The target is antibiotic biosynthesis monooxygenase from an Acetobacteraceae bacterium.

Target sequence: MKKIIRFAFSALFLATSTSALFVEAEAGPVAQREEQLTTVPTSKSLYAQITALPGHADEVAKLLSDLAKEIRAERGCVSFMVFRLADDPNVFHIDETYYDEAAFQAHIATEHGRKFNEAIKPLVKGGKSELFFVTPVTD

Starting minibinder sequence: PISELELTLNMRNFFRFYRENIEEAERFVRELMDNPELSEAEDREAFEEFFRDFLARAAEKYGMTDVEENIDLYRDKFEYFFEVLQRRILQQ

All structures and binding outcomes here are predictions from modeled interfaces, not measurements.

What happens when binder helix 3 takes the replacement D72E?

Result: The variant scores level with the starting design, which remains the baseline, the design on which the next replacement is made. Neither acidic side chain holds a steady contact with the target, so the extra length probably has nothing to act on.

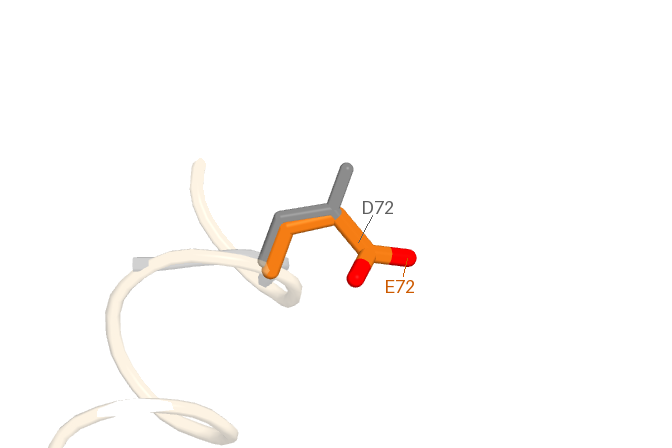
D72E, with the old side chain gray and the new one orange; target residues, blue in close-ups, are too distant to appear. Only one of the repeated predictions is pictured each time, with dashes for its possible hydrogen bonds; the text goes by what most predictions agree on, which may be fewer bonds.

How does Y18F, in binder helix 1, compare?

Result: It is a better predicted binder and becomes the baseline. Y18 both hydrogen-bonds to and rests against target Y99, whereas F18 keeps only the packing. Binder T8 also loses contact with target M81. The hydroxyl's bond may not have repaid the cost of shedding water, though the contacts alone do not explain the gain.

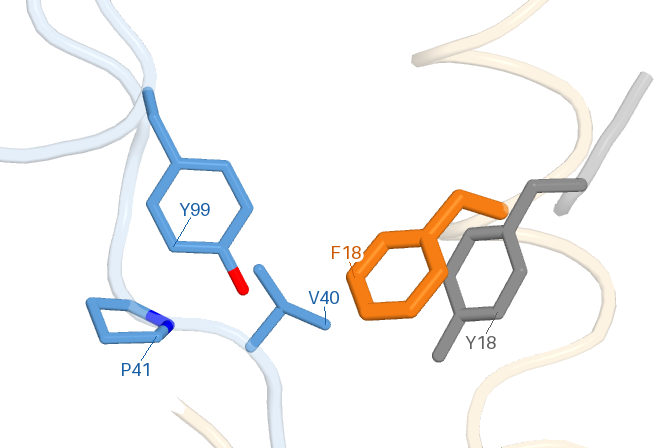
Y18F with target V40, P41 and Y99.

Does L90I, near the end of binder helix 3, matter?

Result: It is predicted to be tolerated, and the baseline keeps L90. Both isomers lie against target I4, suggesting that this nonpolar contact is indifferent to where the side chain branches.

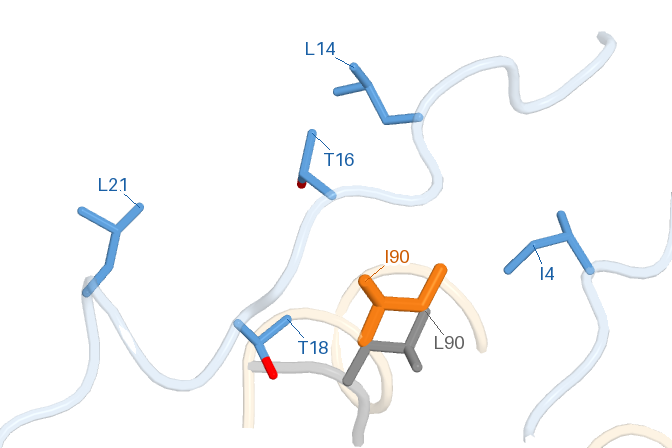
L90I with target I4, L14, T16, T18 and L21.

What does T8Q do in binder helix 1?

Result: The variant comes out ahead in the prediction and is carried forward. Like threonine, Q8 meets target R72 and hydrogen-bonds to the backbone of target F80, but it also reaches target S79 and M81. The longer polar side chain plausibly covers more surface without sacrificing the bond.

Neighbors may contribute too. Binder E4 and L5 gain packing with target R72 and F83, respectively, and binder R12 trades contact with target S79 for a salt bridge to target D95. Binder D76, however, loses its packing and salt bridge with target R75.

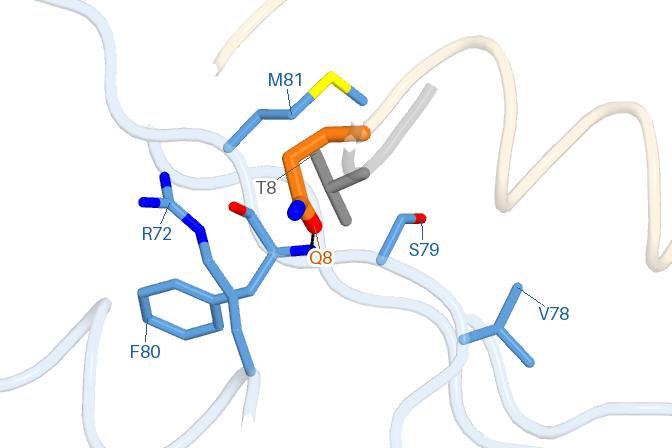
T8Q with target R72, V78, S79, F80 and M81.

What follows from E4Q, early in binder helix 1?

Result: The prediction is essentially unchanged, so E4 stays. Glutamine gives up the salt bridge to target R72 while still leaning against it. That charge pair apparently adds little, as is common where water competes for both partners.

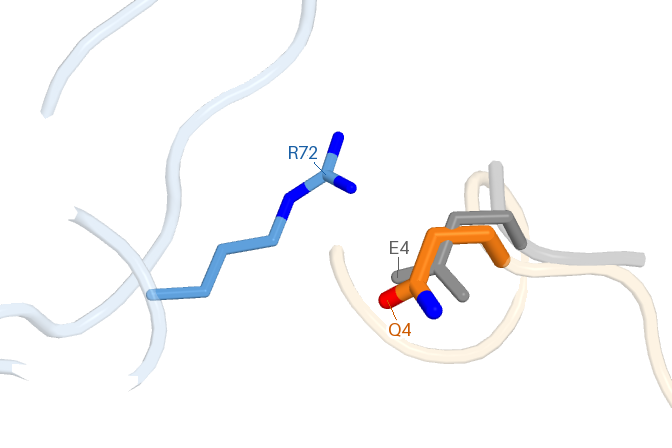
E4Q beside target R72.

How does the charge reversal R88E in binder helix 3 fare?

Result: It is computed to be favorable and joins the baseline. R88 only grazes target V40 and P41, and E88 only grazes target T39, so direct contacts explain little. Binder F15 and R19 both gain packing against target P41, which suggests an indirect benefit.

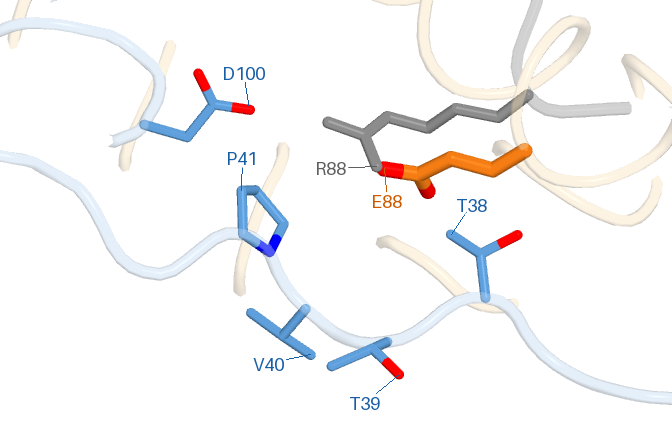
R88E with target T38, T39, V40, P41 and D100.

What is the effect of Y80F in binder helix 3?

Result: The variant scores alongside the baseline and is not kept. Either ring sits against target R75, G76 and Y99, so the hydroxyl seems dispensable. Unlike at binder position 18, removing it brings no predicted advantage.

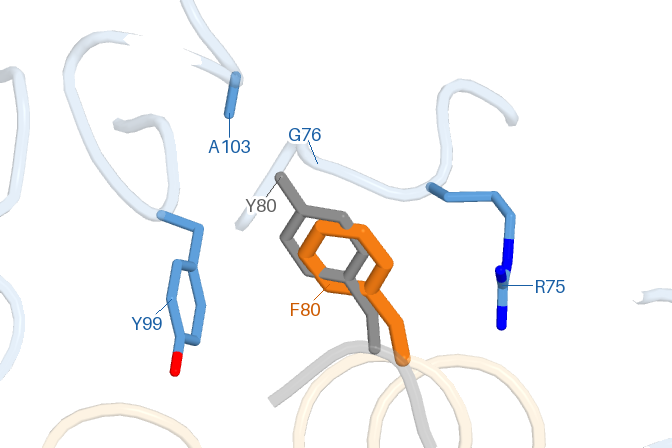
Y80F with target R75, G76, Y99 and A103.

Does D43E in binder helix 2 change the prediction?

Result: It is computed to be neutral, and D43 remains. Glutamate preserves the salt bridge to target K3 and adds contact with target I5, while binder R87 picks up target F13. Either acid seems adequate for the lysine, and the added packing yields no clear return.

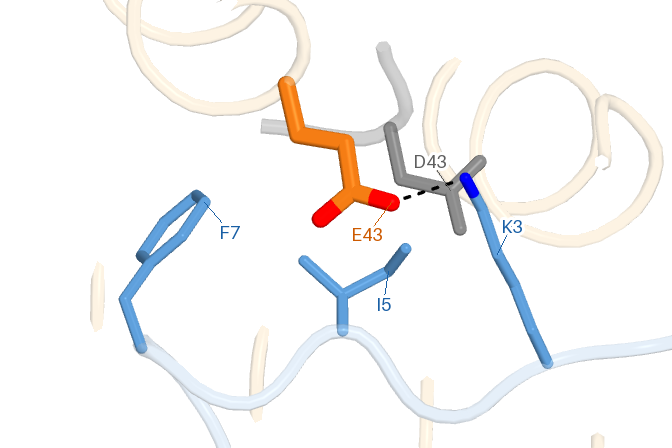
D43E with target K3, I5 and F7.

Where does F82L, in binder helix 3, leave the design?

Result: It comes out even in the prediction, and the baseline stands. The smaller leucine retains target F7 but loses target I5. Elsewhere, binder I89 leaves target K2, while binder R12, V29 and R44 gain target M81, F7 and F9, respectively. These gains and losses may cancel.

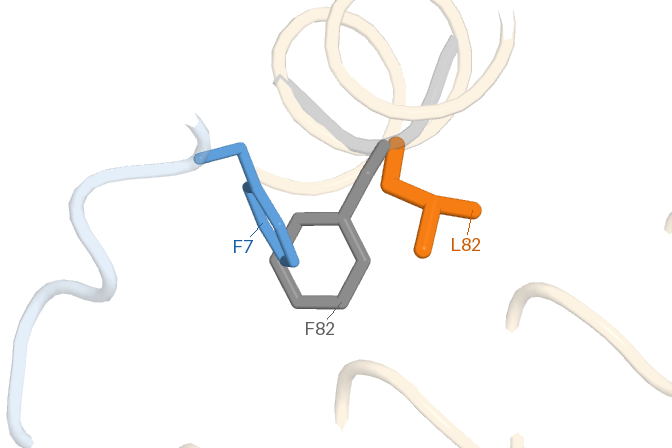
F82L near target F7, with the old binder laid onto the new pose.

What comes of D76W in binder helix 3?

Result: This replacement is predicted to be tolerated but is not adopted. Aspartate merely brushes target R75, whereas tryptophan lies against target A73 and R75. There appears to be room for a large ring, but little reward for supplying one.

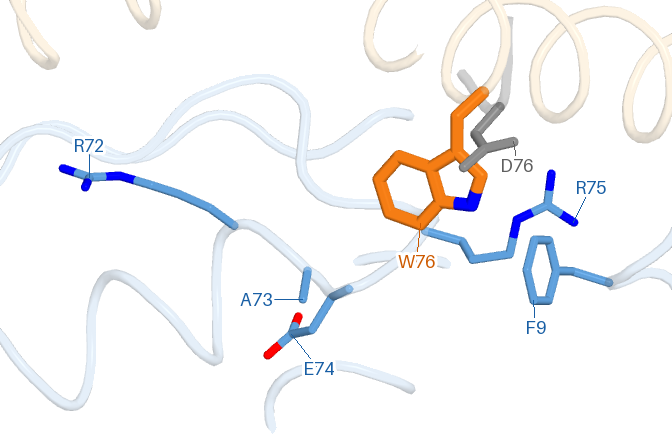
D76W with target F9, R72, A73, E74 and R75.

How does D34M, at the end of binder helix 1, perform?

Result: It scores about the same as the baseline, which keeps D34. A salt bridge to target K2 gives way to packing against the same residue. Lysine offers both a charged tip and a hydrocarbon stem, and here the two may be similarly useful.

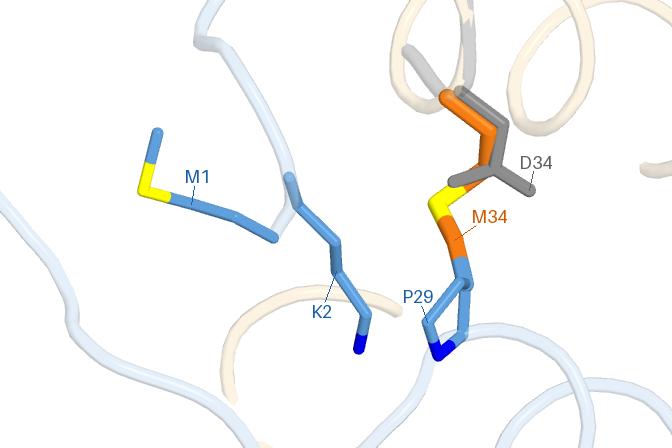
D34M with target M1, K2 and P29.

What about L38F, in the loop after binder helix 1?

Result: The variant is neither a better nor a poorer predicted binder and is set aside. Both residues hydrogen-bond to target K3 through their own backbone, which probably explains why exchanging the side chain matters so little.

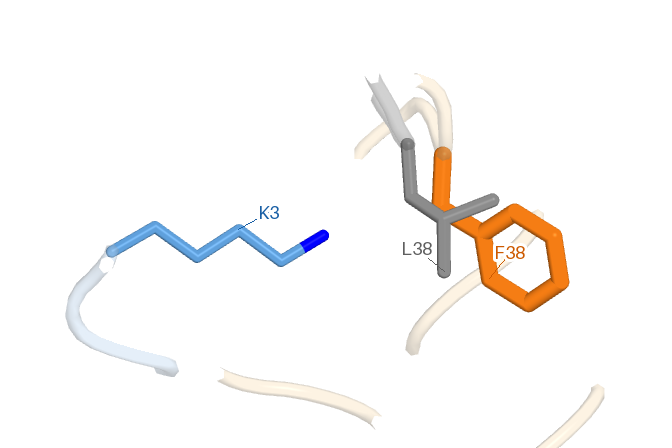
L38F beside target K3.

What happens with I22E in binder helix 1?

Result: It scores far below the baseline and is discarded. Isoleucine rests on target V40 and P41. With glutamate the pose shifts, and the side chain meets target F13 instead. Binder F15, F18 and R19 lose their packing with target P41, Y99 and V40, respectively.

Binder R12 gains target M81 and binder R16 forms a salt bridge with target D139, but binder E20 also approaches that like-charged residue. A likely reading is that a carboxylate suits the nonpolar valine and proline poorly, unsettling the neighboring contacts.

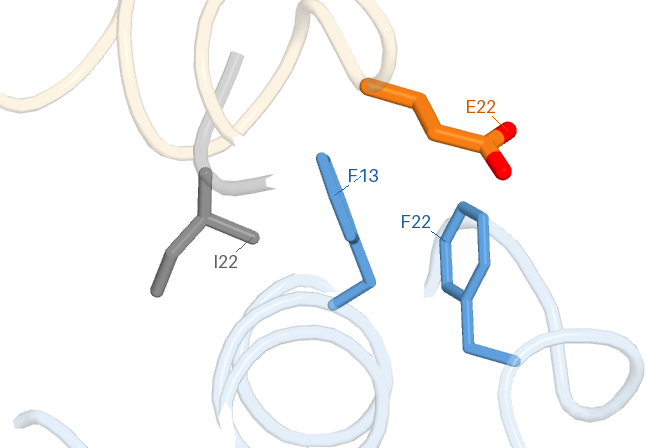
I22E with target F13 and F22, the old binder laid onto the new pose.

What happens with I22Y at the same binder position?

Result: It is predicted to be advantageous and becomes the baseline. Tyrosine keeps the packing against target V40 and P41, extends it to T39, and hydrogen-bonds to target T38 and the T39 backbone. Its ring plausibly supplies the nonpolar surface that isoleucine offers and glutamate largely lacks, while its hydroxyl reaches polar partners.

Binder R30 also gains a salt bridge with target E35, and binder Q92 a bond to the backbone of target Q36. Binder R19 loses its packing with target P41, and binder K77 its bond to the backbone of target R72.

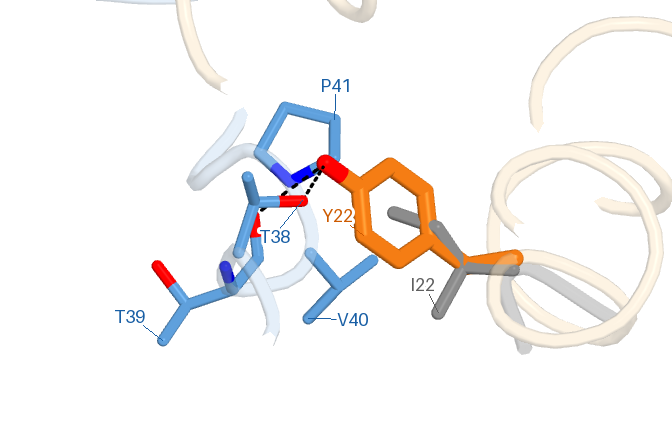
I22Y with target T38, T39, V40 and P41.

Does R44H in binder helix 2 make a difference?

Result: The prediction holds steady, and R44 is retained. Arginine hardly reaches target R6, while histidine bonds to its backbone and meets target F9 and L14. Among other adjustments, binder F18 loses target P41 and binder F82 loses target I5, possibly offsetting the new contacts.

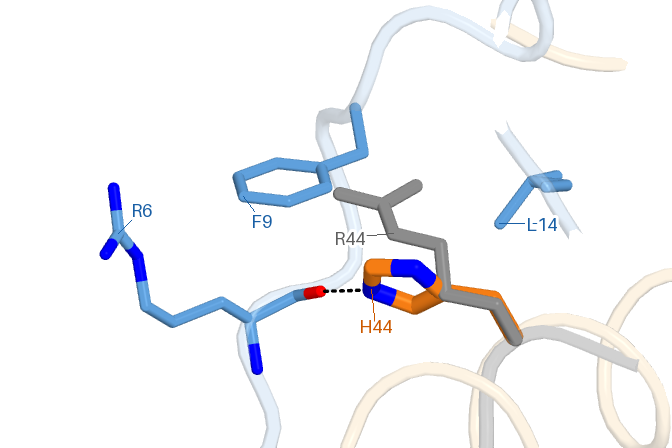
R44H with target R6, F9 and L14, the old binder laid onto the new pose.

How does Q86H in binder helix 3 compare?

Result: It scores on a par with the baseline and is not carried forward. Histidine reproduces glutamine's packing against target I4 and I5 and its bond to the I5 backbone, so either polar side chain seems to serve. Nearby, target F7 exchanges contact with binder E79 and E83 for binder D43.

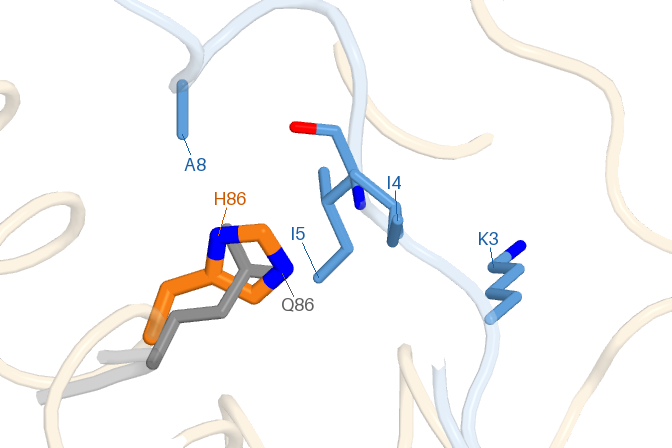
Q86H with target K3, I4, I5 and A8.

The best design overall combines T8Q, Y18F, I22Y and R88E. It is a far better predicted binder than the start, and its interface is modeled with confidence.

Final sequence: PISELELQLNMRNFFRFFRENYEEAERFVRELMDNPELSEAEDREAFEEFFRDFLARAAEKYGMTDVEENIDLYRDKFEYFFEVLQREILQQ

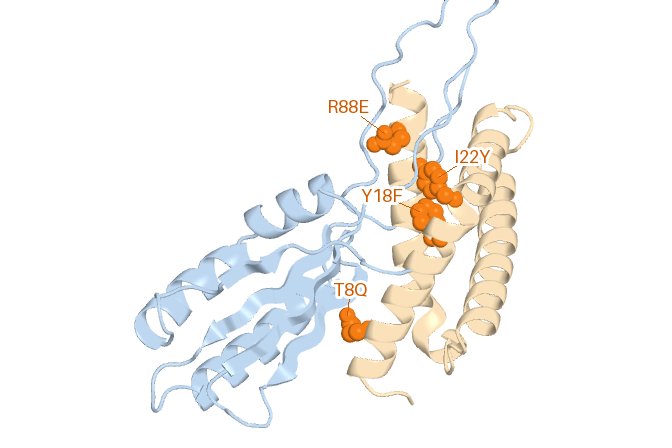
The final complex, with the target pale blue, the binder pale orange and the side chains that differ from the start as orange spheres.

For this target, the predictions favor a binder whose helix 1 combines packing with well-placed hydrogen bonds. That means glutamine at position 8 against target R72 and S79 to M81, phenylalanine at 18 beside binder F15 against target P41 and Y99, and tyrosine at 22 along target T38 to P41. In helix 3, they prefer glutamate to arginine at 88, perhaps indirectly.

The rest of the modeled interface allows some choice: either tested aromatic at binder 80 for target R75, G76 and Y99, an acid at 43 for target K3, nonpolar side chains at 82 and 90 for target F7 and I4, and glutamine or histidine at 86 for the target I5 backbone. Extra contacts from binder positions 43, 44 and 76 bring no clear predicted gain. The choice to avoid is glutamate at binder 22, and by inference any replacement that leaves target V40 and P41 without a nonpolar partner.